Engineer: The target is ribosome-binding factor A: MKKKSSRLIRINEEIKKELSNLIRTELKDPRVNPMTTVVNVHTTSDLKHCKVFISVLGNEEDKEETVNALNKASSFIRTEIARLINLRNTPELKFIKDDSIEQSIHMSKIIDEISKKDE

The starting design is a 63-residue minibinder: NKKIRQFKLKFKARMLYHLRRLREARAAGGDGEDIAQNILDDMAYQKKHFKKTLRKMRKEAQQ

In silico complex, binder last:
């Protein structure tokens, strides 16, 4: 139904915005890399679960440490999001590593190498 | 310095990602201004930390 889809889209965008701001301004955990980007947010239609896709500028250790720290803090983050977005029920958050930004660089290099071979 | 060059390249890719998001937000209309401002804030914050991290990497490379 269009009402559900529109509301869910708005909820996802609001969560994405507030998470980005919270990570930037409120989380003081040194295990969270400051160059962390919220790439995408997917909330289930029943509003119980939310997957948060995170890109981290760092080595694999930095990425794992950031994702783990965010997941350990997920209850705190959920509480802060509930307060900021003014939702009665805020979904449980799960932070998932996303490498899509870095993979776009590798794909461009592969395409360039394939193009040279066609000569 | 391969490590530094790779770090700079990855940062450039991230800024290009943000610029694409910014273009999309401005084209969407409606609530796009709030989204665009959040993207600008992310870019400014990440540029600040990029410069800081880059300085640390250069000092460590001199040791």

Where do they meet?

Analyst: Two binder helices lie across the target. The first meets target Met35, Leu57, the strands carrying Thr37 and Ser55, and the helix around Ile101. The second meets target Lys17, Arg24 and the stretch from Pro34 to Thr37. The structures, and the effect of each substitution, are inferred from a computer model rather than measured. Each trial alters the binder and is compared with the baseline, the best design so far.

Engineer: What does Y45R do, in the second helix?

Analyst: It comes out far behind in the prediction. Binder Tyr45 rests against target Arg24 and Pro34 and hydrogen-bonds to the Arg24 backbone. With arginine, the model cannot place the binder reliably. Losing the ring and bringing a positive charge near Arg24 could both contribute.

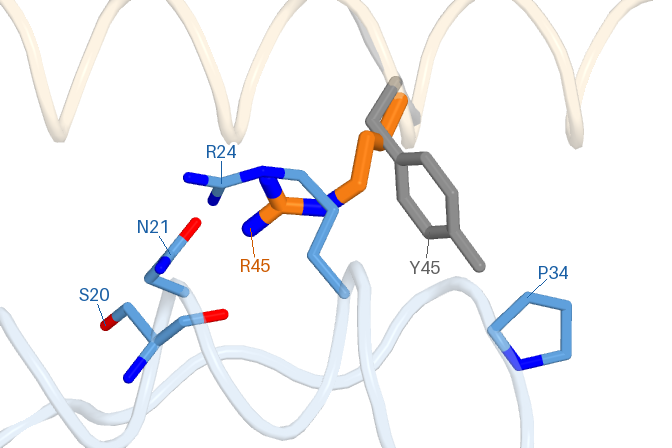
Y45R laid onto the earlier design's pose near target Arg24 and Pro34, with the old side chain gray, the new one orange and target residues blue. In every panel, a dashed line is a polar contact in that particular model; a bond that most other predictions lack is treated as absent in the text.

Engineer: And A13V with Y45P, one in each helix?

Analyst: The pair ranks much lower. Binder Val13 extends alanine's contact with target Ile105 to Ser104 and Ser108. Pro45 still touches target Arg24, but loses Pro34 and the hydrogen bond. Proline also tends to disrupt helices, which makes it a suspect, though the two effects cannot be separated.

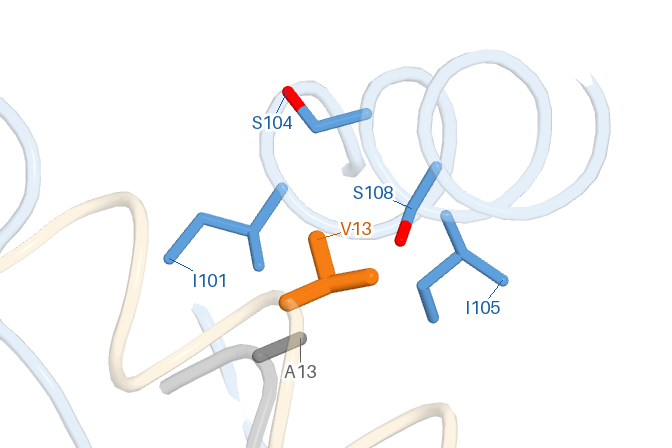
A13V beside target Ile101, Ser104, Ile105 and Ser108.

Engineer: What about F11L with D42S?

Analyst: Predicted binding is sharply reduced. In the first helix, Phe11 lies against target Leu57, which the smaller leucine only grazes. In the second, Asp42 trades its salt bridge with target Arg24 for a serine hydrogen bond. Either change, or both, could be responsible.

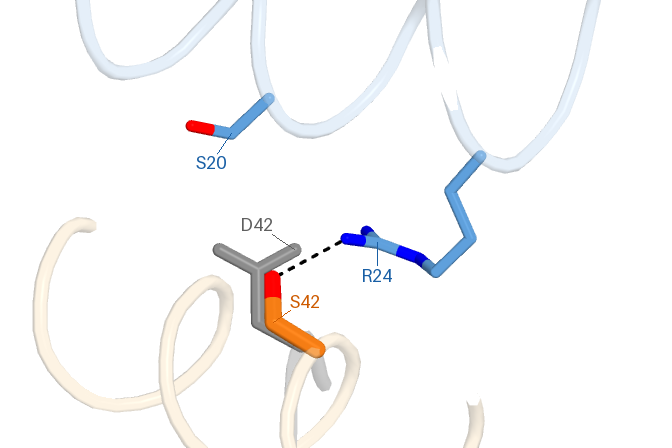
D42S near target Ser20 and Arg24.

Engineer: How does H18Y fare, in the first helix?

Analyst: It is far less likely to bind, by the model. Binder His18 only brushes target Thr37, yet tyrosine leaves the complex without a dependable arrangement. There may be no room for the larger ring, but the contacts do not establish that.

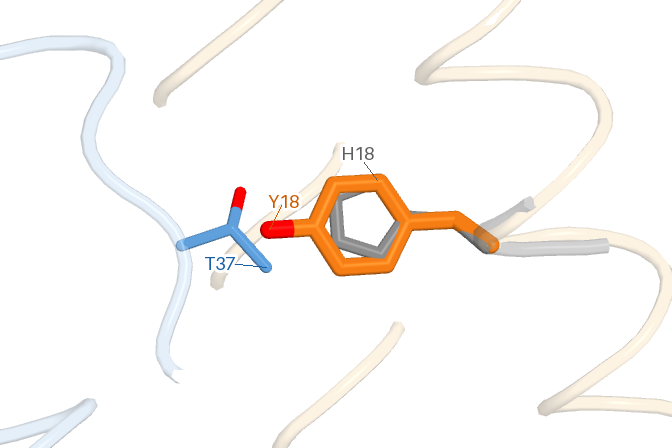
H18Y laid onto the earlier design's pose beside target Thr37.

Engineer: N38Q with H49I, both in the second helix?

Analyst: That ranks lower. Binder Gln38 keeps asparagine's contact with target Lys17 but drops the hydrogen bond to Arg24. Ile49 keeps histidine's contact with target Pro34 and adds Met35. The longer amide may fit poorly, though neither substitution is isolated.

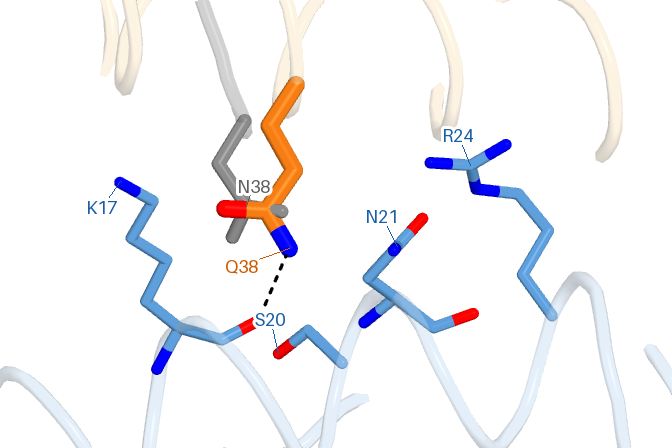
N38Q among target Lys17, Ser20, Asn21 and Arg24.

Engineer: What happens with R14Y, in the first helix?

Analyst: It comes out ahead in the prediction and becomes the baseline. Binder Arg14 hydrogen-bonds to target Thr37 and Ser55 and touches Leu57. Tyrosine packs against all three, plus Ile101 and Glu102, and hydrogen-bonds to Ser55, Glu102 and the Val56 backbone. A broad ring with a polar tip seems to suit this partly greasy, partly polar pocket.

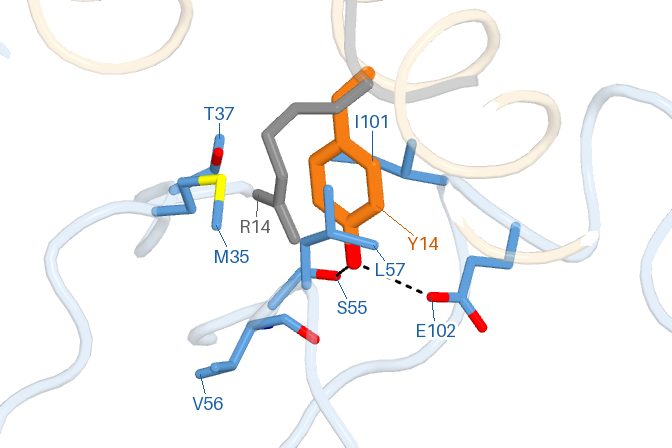
R14Y among target Thr37, Ser55, Val56, Leu57, Ile101 and Glu102.

Engineer: And A28Q, toward the end of that helix?

Analyst: Predicted binding is essentially unchanged. Neither alanine nor glutamine makes lasting contact with the target here, so the baseline keeps Ala28.

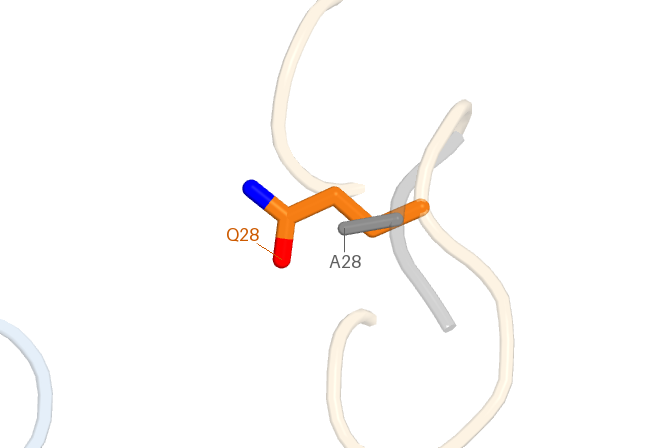
A28Q, with no target residue close enough to be drawn.

Engineer: What does I35V do, in the second helix?

Analyst: It ranks about level, and Ile35 stays. The binder's isoleucine skims target Glu13 and Lys17, while the shorter valine has no persistent contact. That light touch apparently contributes little.

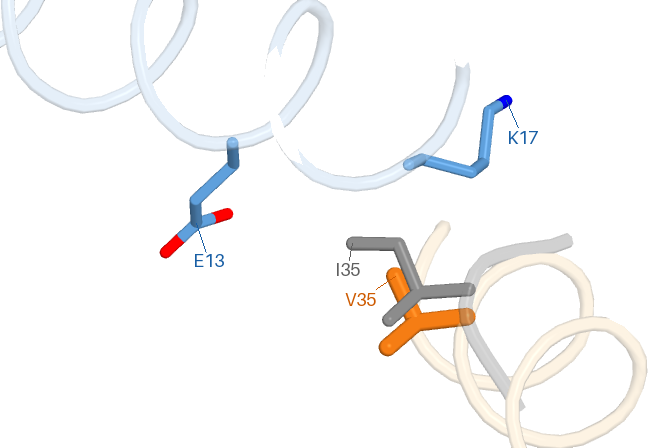
I35V near target Glu13 and Lys17.

Engineer: How about A13E with F50V?

Analyst: The prediction puts them well behind. Binder Glu13 still touches target Ile105, while Val50, in the second helix, loses phenylalanine's faint contact with target Met35. The binder shifts, and its Tyr14 loses both the packing against target Thr37 and the hydrogen bond to Glu102. A charge against isoleucine, or lost bulk between the binder's helices, might cause this.

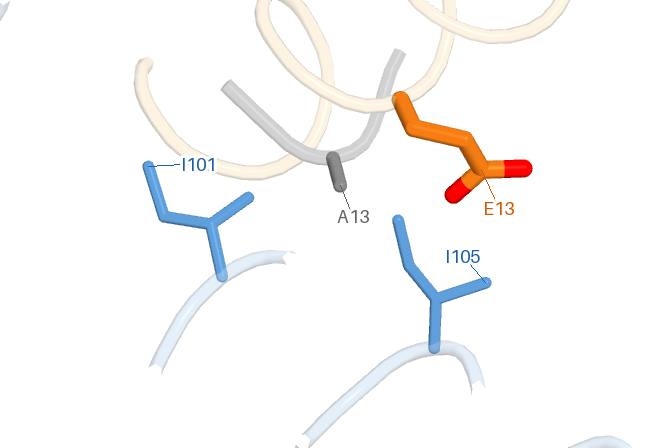
A13E beside target Ile101 and Ile105.

Engineer: K2E with K10L, both in the first helix?

Analyst: This variant is less likely to bind, by the model. Binder position 2 has no stable target contact either way. Lys10 lies against target Leu57 and Glu102 and, in this baseline, forms a salt bridge with Glu102. Leucine keeps the packing and adds Ile105, but cannot pair with the charge, and binder Tyr14 also loses its hold on Glu102. That suggests K10L is the cause, without isolating it.

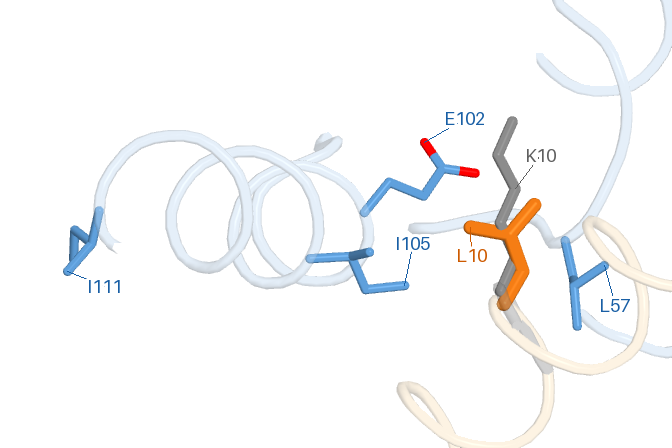
K10L near target Leu57, Glu102, Ile105 and Ile111.

Engineer: What about reversing a first-helix charge with R21E?

Analyst: Predicted binding is improved, and Glu21 joins Tyr14 in the baseline. Binder Arg21 forms a salt bridge with target Glu13 but sits near the positive Lys16. Glutamate pairs with Lys16 instead, probably turning repulsion into attraction. Elsewhere, binder Leu9 gains contact with target Ile105, and Tyr14 with target Val56.

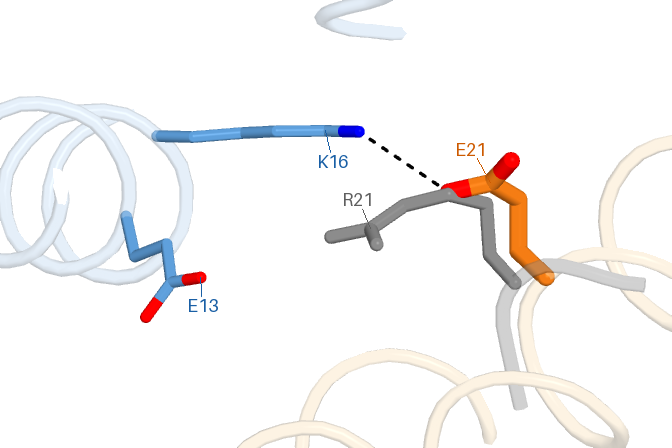
R21E near target Glu13 and Lys16.

Engineer: And L9W, earlier in that helix?

Analyst: The ranking hardly moves, so Leu9 stays. The binder's leucine touches target Ile105 and Lys109, whereas tryptophan touches Lys109 and Asp112. The larger ring seems merely to exchange one contact for another.

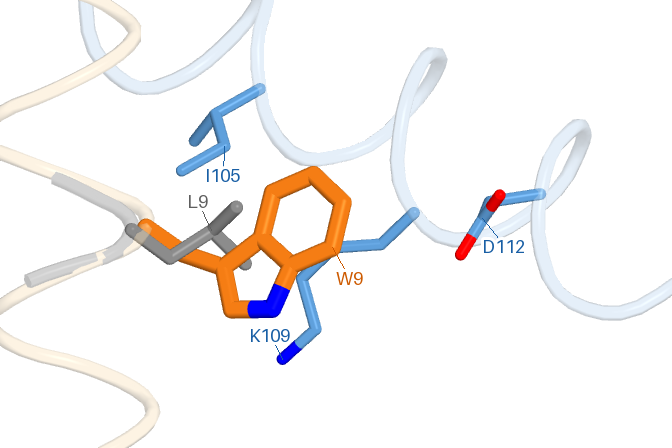
L9W beside target Ile105, Lys109 and Asp112.

Engineer: How do N38S and D42Q do together?

Analyst: They come out about even in the prediction and are not kept. Binder Ser38 still touches target Lys17 and hydrogen-bonds to Asn21 instead of Arg24. Gln42 replaces the salt bridge with hydrogen bonds to target Arg24 and the Thr36 backbone, and binder Asp31 gains a salt bridge with target Arg10. The new polar contacts may offset the lost ones.

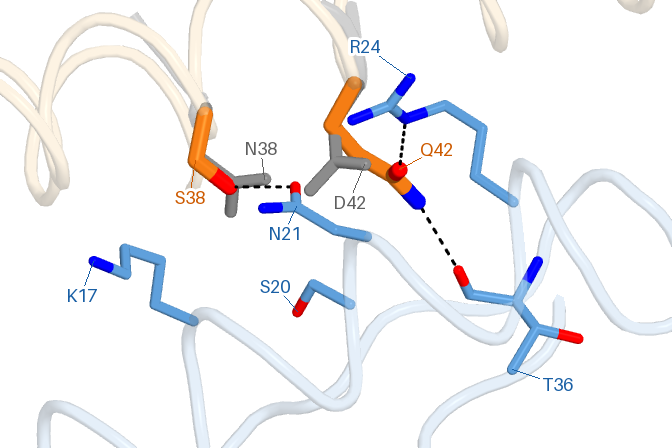
N38S and D42Q among target Lys17, Ser20, Asn21, Arg24 and Thr36.

Engineer: What does D42L do alone?

Analyst: It ranks much the same, and the baseline holds. Leucine gives up the salt bridge and makes only glancing contact with target Arg24 and Thr36. Binder Asn38 moves its hydrogen bond from target Arg24 to the Lys17 backbone. The salt bridge thus looks dispensable here, which casts more suspicion on F11L in the earlier pair with D42S.

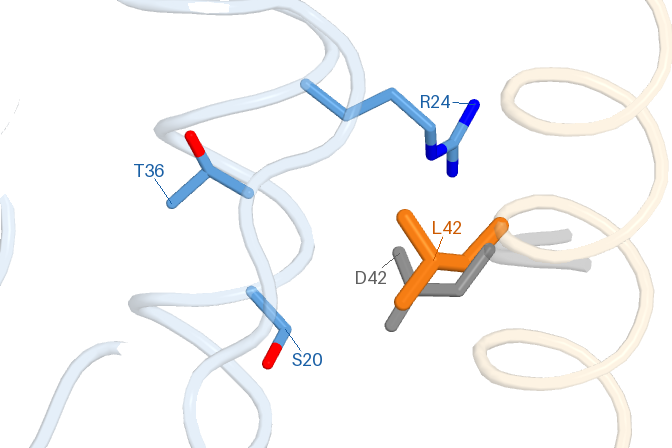
D42L near target Ser20, Arg24 and Thr36.

Engineer: And N38W?

Analyst: It ranks far lower. Tryptophan lies against target Lys17 and Asn21 but loses asparagine's hydrogen bond to Arg24. That bond also disappears in trials that come out level, so excess bulk on this polar surface is the likelier explanation.

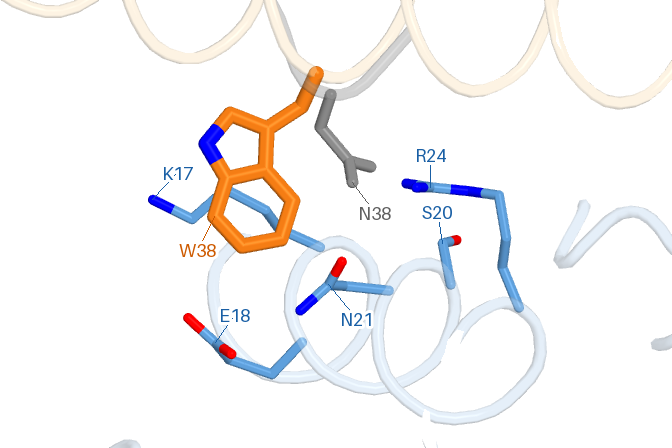
N38W among target Lys17, Glu18, Ser20, Asn21 and Arg24.

Engineer: What about F50Y?

Analyst: The model finds it about as likely to bind as the baseline, which keeps Phe50. Both rings make only marginal contact with target Met35, and the added hydroxyl finds no target partner.

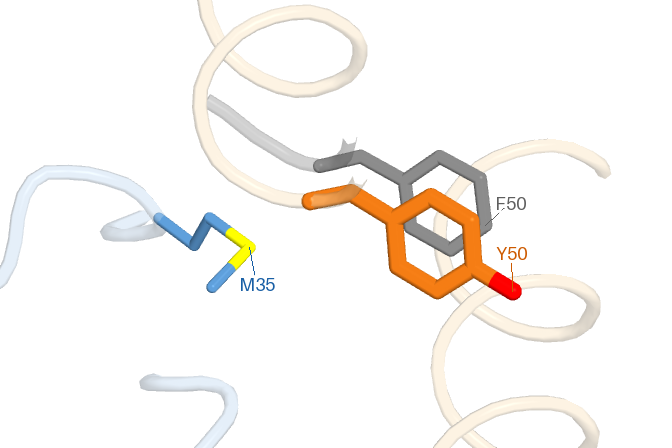
F50Y near target Met35.

Engineer: How does A28Q fare with Q46L?

Analyst: The pair ranks higher, and both enter the baseline. Binder Gln28 just brushes target Glu13. In the second helix, Gln46 touches target Met35 and hydrogen-bonds to Thr37 and the Thr36 backbone. Leucine gives up those bonds and nestles against Met35 and Leu57, while binder Asn38 and Asp42 gain hydrogen bonds to target Ser20. Since A28Q alone makes no appreciable difference on an earlier baseline, the gain probably comes from leucine matching that hydrophobic patch.

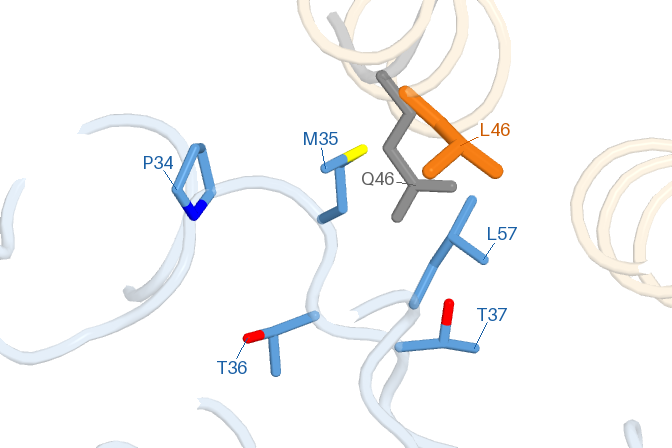
Q46L among target Pro34, Met35, Thr36, Thr37 and Leu57.

Engineer: Which design is best overall?

Analyst: The one carrying R14Y, R21E, A28Q and Q46L. It ranks far above the start, with a confidently predicted interface, though whether it really binds is unknown.

Its sequence is: NKKIRQFKLKFKAYMLYHLRELREARAQGGDGEDIAQNILDDMAYLKKHFKKTLRKMRKEAQQ

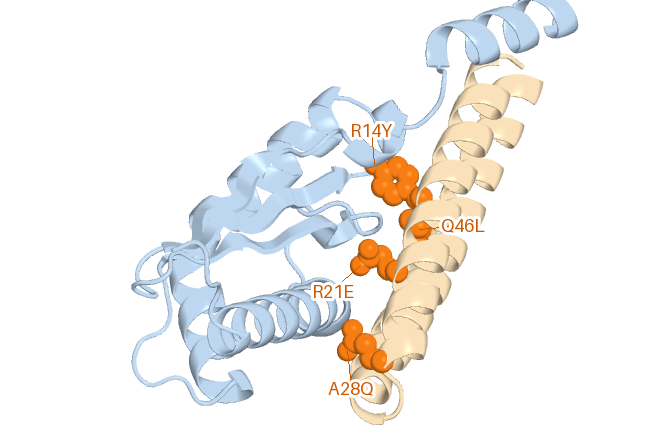
The final complex, with the target pale blue, the binder pale orange and side chains that differ from the start as orange spheres.

Engineer: So what does this target want from a binder?

Analyst: The predictions favor hydrophobic cover over target Met35 and Leu57, supplied by binder Phe7, Phe11 and Leu46. They favor tyrosine at binder position 14, packing and hydrogen-bonding between target Ser55 and Glu102, and a negative charge at 21, facing target Lys16. Binder Tyr45 against target Arg24 and Pro34 looks worth keeping, as does Lys10 beside target Glu102, although the evidence for lysine comes from a paired change. Binder Tyr17 also holds target Val39 and Ile101, but no trial varies it.

Binder position 38 seems to prefer a small polar side chain. The model disfavors tryptophan there, tyrosine at 18 and arginine at 45. Proline at 45, valine or glutamate at 13, leucine at 11 and valine at 50 deserve caution, though each appears only in a pair. Positions 9, 28, 35 and 42 each tolerate a change on their own, so they appear to leave more freedom.